User: The target is the P pilus assembly protein, pilin FimA, from Yersiniaceae.

Target sequence: MWGSVAGRKAFELAFNQCPAGLASIGYSFAATTQVLDAANGVVAPNATSSAGGVGIQLLRGNNLPVTFGTVYLLDNYNSSAKANYRVPMQAGLFQVGNAVTAGTANTAITFTLNYK

Starting nanobody, numbered sequentially: QVQLVESGGGSVQAGGSLRLSCAASGNTFSLAGLGWFRQAPGKEREGVAALVSILGTTYYADSVKGRFTVSLDNAKNTVYLQMNSLKPEDTALYYCAAATNFRLTGDGSDPLYNYWGQGTQVTVSA

The predicted pose of the binder on its target:
């Protein structure tokens, strides 16, 4: 069943002590495993994983899939003051085949800060 | 760019304490991952401690857990390594490292360290 989602886990990126005076602060994600479903932000488990029929989905906190390679901006960046910012995130399993088999599903995603 | 300058190294007898400092300058807001590494003569460089502020986590090598503490002074852009109960096997050149890129995983993160200090020597005598 393509598109089924289970086991979402919330986490948060903390951008601490961001300085004043920048034009923008952004962030982006790059996959280290095959992108299985670019529109849904789904990547393959790594070679040491044992589960079948699943990918790992990365979401921004508004339940929107991450587009790998896209630079997202800190929406609330205040260039007038040093401040802290939080970006809510989620990750979960995403069914990518007709059958799911039990096991581990792991990947790594490269996170990059972008600023001007 | 980012410059990292370590200080606070020296000689101490076993059981003693030292606090290492790593002052960061330049484009420092990008330093969401900071770590301490060490290399003894004839050995490979090893990770000692890390602070990944973007995820709010710290990591310690098993050999230093309970003895070393990493902390960050955001106002001074300075990371510290408090080293207590020092042993002769802690003798090494200690360097600070910083990362602007991370490999995020389900259980944590691995900083991809791309800035390095010159190192500060720690010598622990028996």
């Amino acid at each position: 069943m393509w598109g089924s989602v289970a086991g979402r886990k919330a986490f948060e990126l903390a951008f601490n002590q961001c300085p004043a005076g920048l034009a923008s602060i952004g962030y982006s994600f790059a996959a280290t495993t095959q992108v299985l479903d670019a529109a849904n932000g789904v990547v393959a488990p790594n070679a040491t994983s044992s589960a079948g029929g699943v990918g790992i989905q990365l979401l921004r906190g508004n339940n929107l899939p991450v587009t790998f390679g896209t630079v997202y901006l800190l929406d609330n960046y205040n260039s007038s003051a040093k401040a802290n910012y939080r970006v809510p995130m989620q990750a979960g399993l995403f069914q990518v085949g007709n059958a799911v088999t039990a096991g581990t599903a792991n990947t790594a995603i490269t996170f990059t800060l972008n600023y001007k | 760019q980012v410059q990292l300058v370590e200080s606070g190294g020296g000689s101490v007898q076993a059981g003693g304490s030292l606090r290492l400092s790593c002052a960061a300058s330049g484009n420092t807001f990008s330093l969401a991952g900071l770590g301490w590494f060490r290399q003894a003569p004839g050995k490979e460089r090893e990770g000692v401690a890390a602070l990944v502020s973007i995820l709010g986590t710290t990591y310690y090598a098993d050999s230093v857990k309970g003895r070393f503490t990493v902390s960050l002074d955001n106002a001074k852009n300075t990371v510290y390594l408090q080293m207590n109960s020092l042993k002769p096997e802690d003798t090494a050149l200690y360097y600070c490292a910083a990362a602007t890129n991370f490999r995020l995983t389900g259980d944590g993160s691995d900083p991809l360290y791309n800035y390095w200090g010159q190192g500060t020597q720690v010598t622990v005598s028996a």

Advisor: All structures and binding outcomes here are computed predictions, not measurements.

User: What does N27I do in the binder's CDR1?

Advisor: The modelled interaction gets weaker. Asn27 rests against target Tyr115, but with the nonpolar isoleucine no reliable pose emerges, leaving the cause unclear. The starting sequence remains the working design.

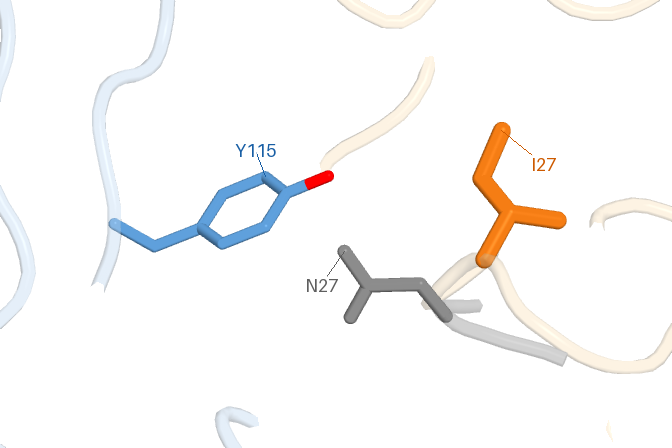
N27I overlaid on the earlier pose near target Tyr115, with the old side chain gray, the new one orange and target residues blue. The close-ups each come from a single predicted structure, whose polar contacts are dashed; a bond that most other predictions lack is treated as absent in the text.

User: And F102V, in CDR3?

Advisor: It is expected to reduce affinity. Binder Phe102 lies against target Phe111, and with valine the placement becomes uncertain, possibly because too little replaces that aromatic contact.

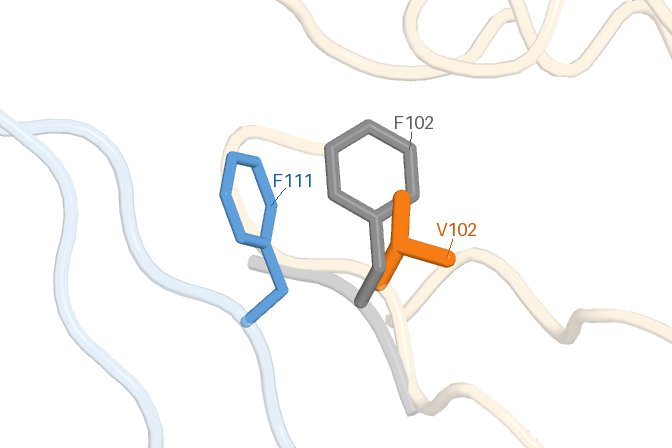
F102V beside target Phe111.

User: How about L104Q, in the same loop?

Advisor: Predicted binding weakens, with no dependable pose. Binder Leu104 only grazes target Thr107 and Ile109, so its contacts explain little, though a polar amide may suit this spot poorly.

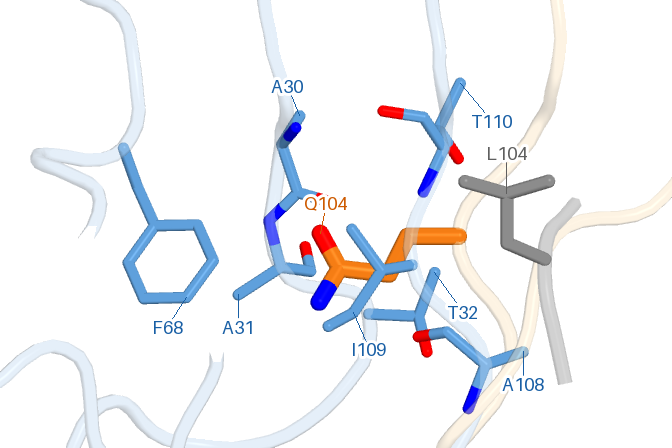
L104Q overlaid on the earlier pose near target Ala108, Ile109 and Thr110.

User: What if N27V is paired with I54L in CDR2?

Advisor: The pair is expected to lower affinity. Binder Asn27 and Ile54 originally meet target Tyr115 and Leu13, respectively. The variant cannot be placed reliably, and neither edit can be blamed alone.

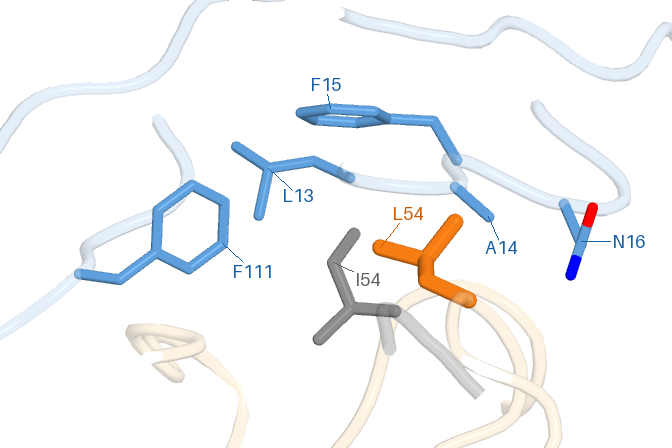
I54L overlaid on the earlier pose near target Leu13, Ala14 and Phe15.

User: What about S30I with F102T?

Advisor: The modelled interaction gets stronger, and this becomes the working design. Where Ser30 brushed target Leu113, Ile30 packs against target Tyr115. Thr102 still touches target Phe111 and adds a backbone-to-backbone hydrogen bond with it, as neighboring strands do.

The pose shifts, bringing binder Ala32, Leu55 and Asn101 against target Phe111, Phe11 and Thr110, respectively. The new register may explain the gain, but the two edits share the credit.

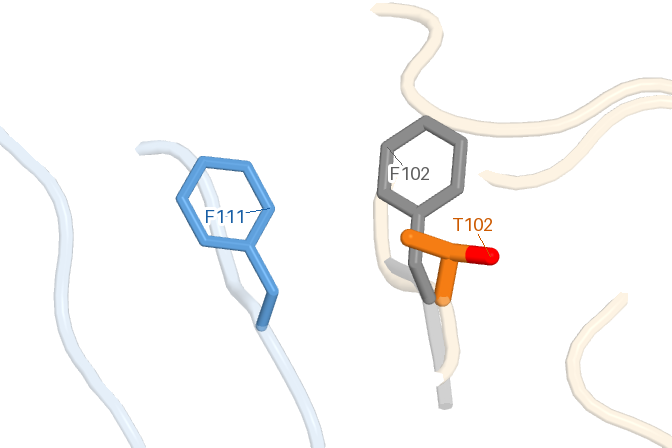
F102T beside target Phe111.

User: How do F29S, N101Q and L104V fare together?

Advisor: They are expected to reduce affinity sharply, and no credible pose remains. In the working design, binder Phe29 contacts target Pro19, Leu22 and Tyr115, while Asn101 meets target Thr110 and Thr112. Binder Leu104 packs against the target's Phe29, Ile109 and Phe111. Shrinking two hydrophobic side chains at once may cost too much.

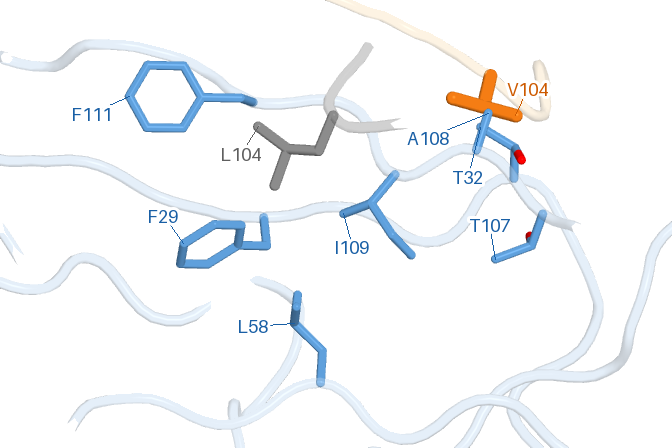
L104V overlaid on the earlier pose near target Phe29, Ile109 and Phe111.

User: What happens with L31F in CDR1?

Advisor: Predicted affinity improves, so the edit is kept. Like leucine, Phe31 only skims target Leu113, suggesting an indirect effect on the loop. Binder Ile30 gains packing with target Cys18 and Leu113, although binder Phe29, Ile54 and Asn101 lose touch with target Pro19, Ala14 and Thr110, respectively.

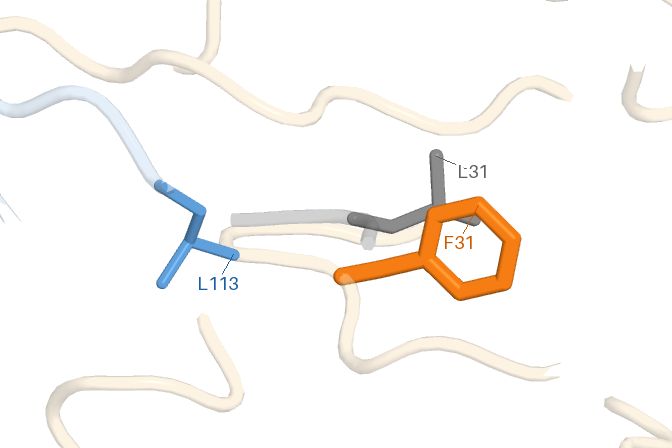
L31F near target Leu113.

User: And N101Q by itself?

Advisor: It strengthens the modelled interaction and joins the working design. Gln101 keeps asparagine's hydrogen bond and packing with target Thr112, and also reaches target Thr110. The longer amide plausibly spans these polar residues better.

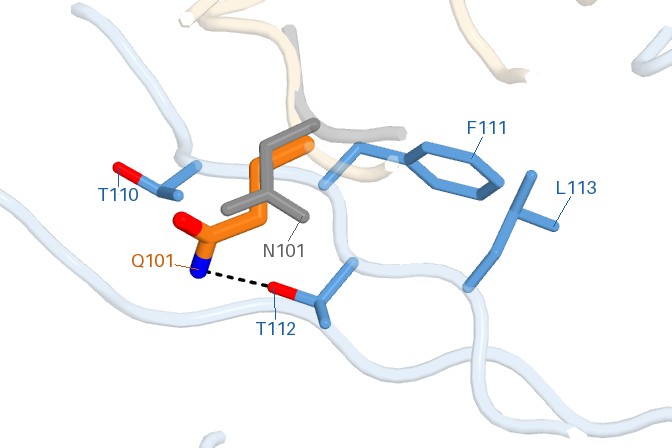
N101Q alongside target Thr110 and Thr112.

User: What comes of combining A32T, T102M and T105W?

Advisor: The modelled interaction gets much weaker. Binder Thr32 adds target Leu113 to alanine's contact with target Phe111. Met102 retains the backbone bond to Phe111 but loses the packing, and Trp105 meets target Ala108 just as threonine does. Binder Ile30 also leaves target Cys18. The extra bulk may fit poorly, though no single edit is isolated.

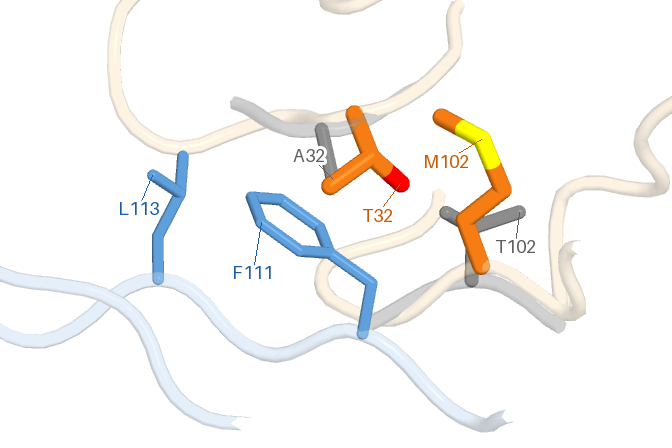
T102M and A32T near target Phe111 and Leu113.

User: How does S53T do in CDR2?

Advisor: It is expected to enhance affinity and is carried forward. Either side chain has only marginal contact with target Ala14. Meanwhile, binder Ile30 trades target Pro19 and Ile25 for Phe15, so the added methyl may act by subtly reseating the loops.

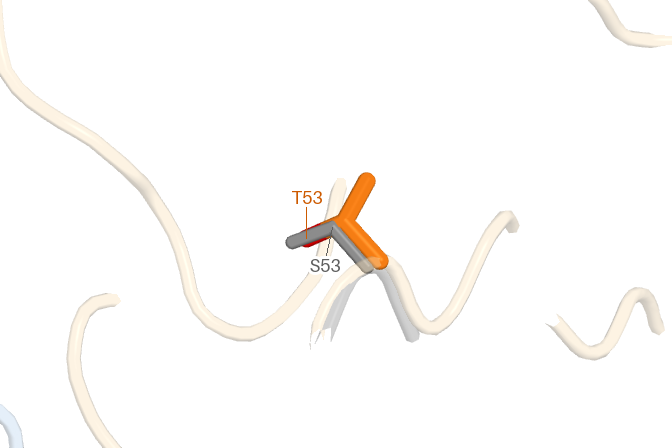
S53T, with no target residue close enough to be drawn.

User: What does T105L do in CDR3?

Advisor: Predicted affinity is essentially unchanged, so the working design keeps Thr105. Leucine swaps threonine's contact with target Ala108 for hydrophobic packing with target Phe11, Ala91 and Ile109. Binder Gly106 also gains a backbone hydrogen bond to target Thr107. Why these additions bring no clear benefit is unexplained.

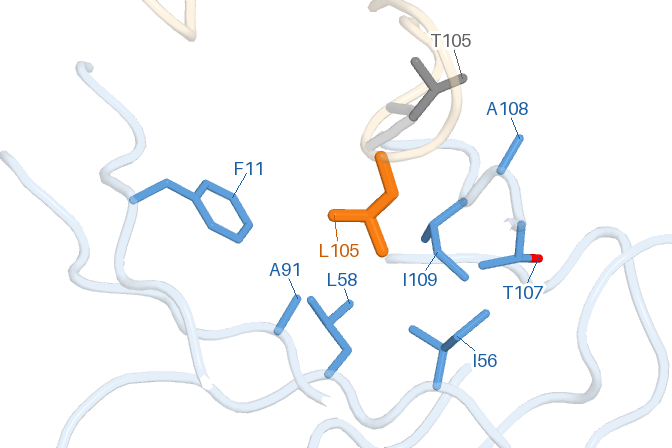
T105L among target Phe11, Ala91 and Ile109.

User: And L55I in CDR2?

Advisor: The modelled interaction weakens. Binder Leu55 lightly touches target Phe11, Glu12 and Leu13, whereas isoleucine misses Phe11. Binder Ile30 also slips from target Phe15 back to Pro19. Branching nearer the backbone may disturb the fit.

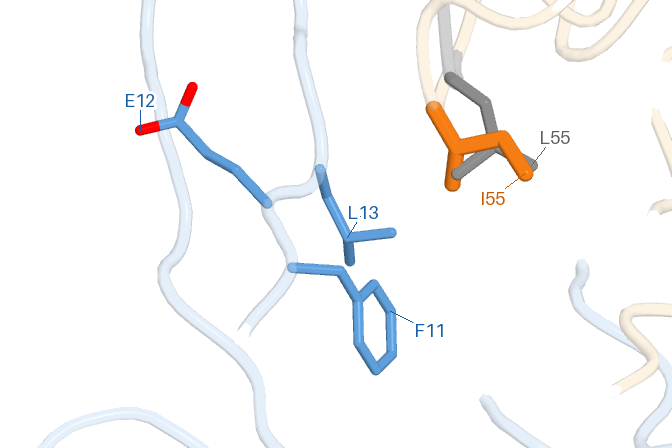
L55I beside target Phe11, Glu12 and Leu13.

User: What about T102E?

Advisor: A large drop in affinity is expected, and the pose becomes unreliable. Binder Thr102 packs against target Phe111 while pairing with its backbone. Glutamate would probably put a poorly solvated charge against that ring.

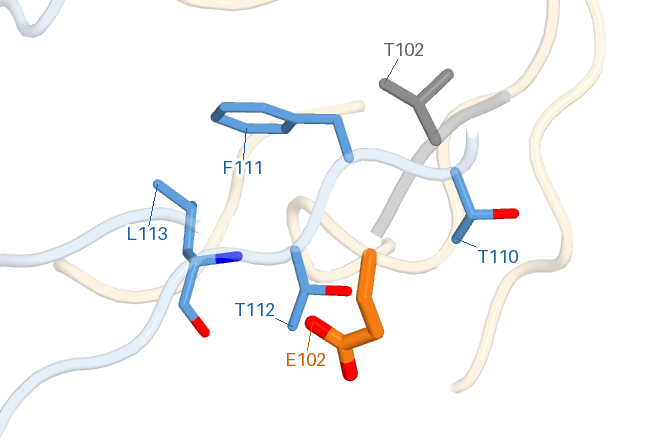
T102E overlaid on the earlier pose near target Phe111.

User: How does I54W fare?

Advisor: The modelled interaction becomes far weaker, with no trustworthy placement. Binder Ile54 nestles among target Leu13, Phe15 and Phe111 and forms a backbone hydrogen bond with target Ala14. Tryptophan is likely too large for that space.

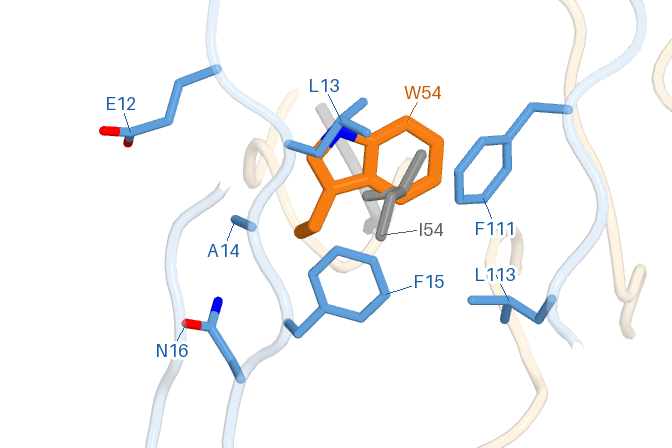
I54W overlaid on the earlier pose near target Leu13, Phe15 and Phe111.

User: What does L104V do alone?

Advisor: It is expected to reduce affinity. Binder Val104 preserves the backbone bond to target Ile109 but loses leucine's packing against the target's Phe29 and Phe111. Being one carbon shorter, it apparently cannot reach those rings.

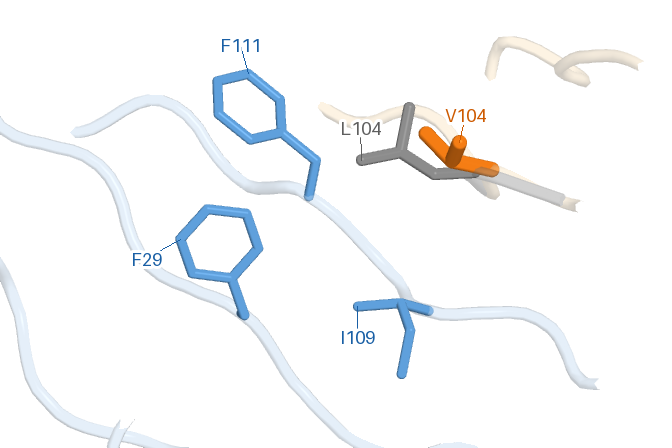
L104V near target Phe29, Ile109 and Phe111.

User: What about F31E, I54P and L104S together?

Advisor: Predicted binding gets much weaker, and no convincing pose is found. Glu31 introduces charge near target Leu113. Pro54 lacks the backbone NH that could bond to target Ala14, and Ser104 gives up the bulk that meets the target's Phe29 and Phe111. Any of these could contribute.

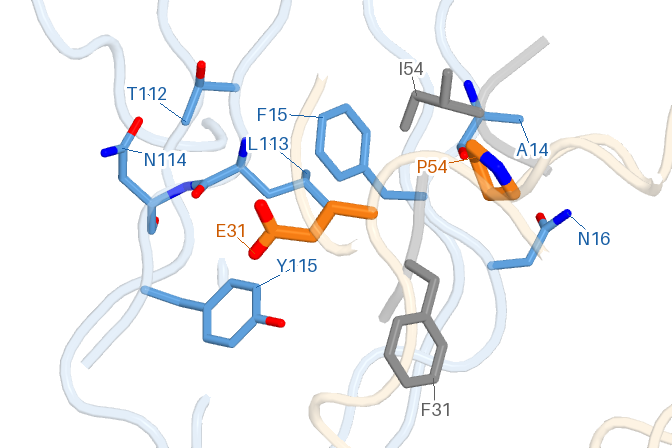
I54P and F31E overlaid on the earlier pose near target Ala14, Phe15 and Leu113.

User: And L34M, T105L and L112I together?

Advisor: This combination is expected to enhance affinity and becomes the working design. Leu105 again exchanges target Ala108 for Phe11, Ala91 and Ile109, with binder Gly106 bonding to the backbone of target Thr107. Binder position 34 has no consistent target contact before or after, and position 112 still only brushes target Thr110. Since T105L alone makes no clear difference, one or both partners seem to matter, perhaps by supporting the loops.

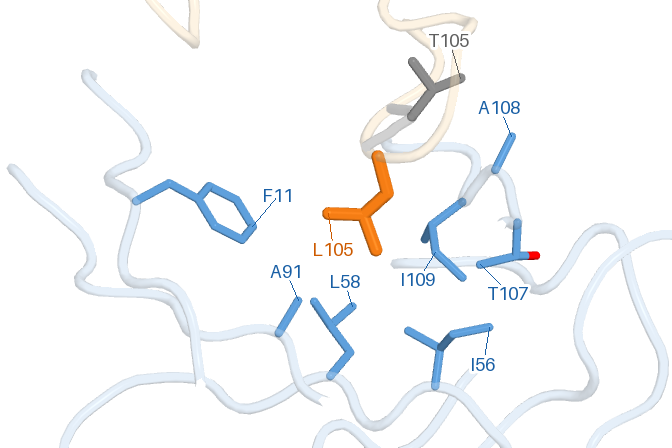
T105L near target Phe11, Ala91 and Ile109.

User: What does F29L do in the binder?

Advisor: The modelled interaction holds about steady, and Phe29 stays. Both side chains pack against target Tyr115, suggesting that this contact does not require an aromatic ring.

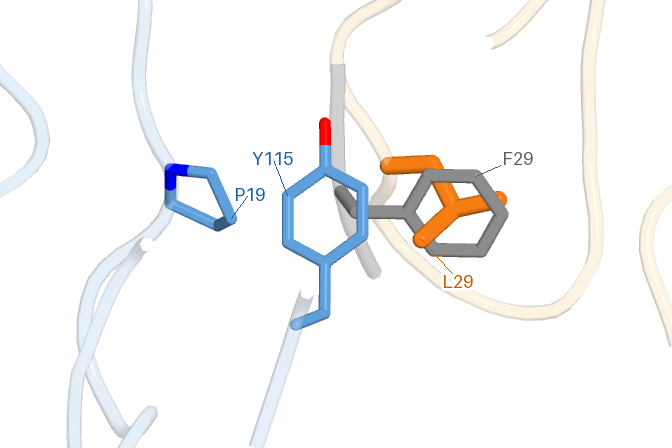
F29L near target Pro19 and Tyr115.

User: Which design comes out best, and what does this target want?

Advisor: The best carries S30I, L31F, L34M, S53T, N101Q, F102T, T105L and L112I. Its predicted binding is far stronger than the start's, and its interface is modelled with confidence.

Final sequence: QVQLVESGGGSVQAGGSLRLSCAASGNTFIFAGMGWFRQAPGKEREGVAALVTILGTTYYADSVKGRFTVSLDNAKNTVYLQMNSLKPEDTALYYCAAATQTRLLGDGSDPIYNYWGQGTQVTVSA

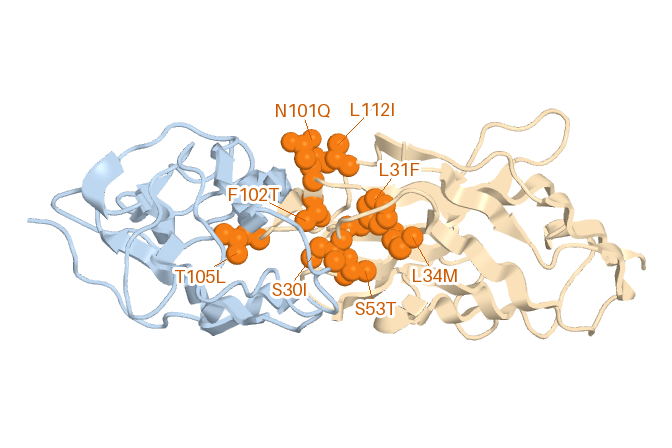
The whole final complex, with the target pale blue, the binder pale orange and side chains that differ from the start as orange spheres.

The predictions favor a CDR3 that runs alongside the target like an added strand. Binder Thr100, Thr102, Leu104 and Gly106 pair through their backbones with target Leu113, Phe111, Ile109 and Thr107, respectively. Between them, polar Gln101 and Arg103 hydrogen-bond to target Thr112 and Thr110. Threonine suits binder position 102, and 104 wants leucine's hydrophobic reach. Leu105 covers target Phe11, Ala91 and Ile109, though it brings no clear gain alone.

In the other loops, the predictions favor well-fitted nonpolar side chains: binder Ile30 against target Phe15, Cys18 and Tyr115, Ile54 among target Leu13, Phe15 and Phe111, and Leu55 by target Phe11. Binder position 29 accepts phenylalanine or leucine, while Phe31 and Thr53 appear to help indirectly.

They argue against charge at binder position 102, shorter or polar side chains at 104, tryptophan at 54 and isoleucine at 55. Valine at 102 and isoleucine at 27 are also disfavored, at least in the starting design.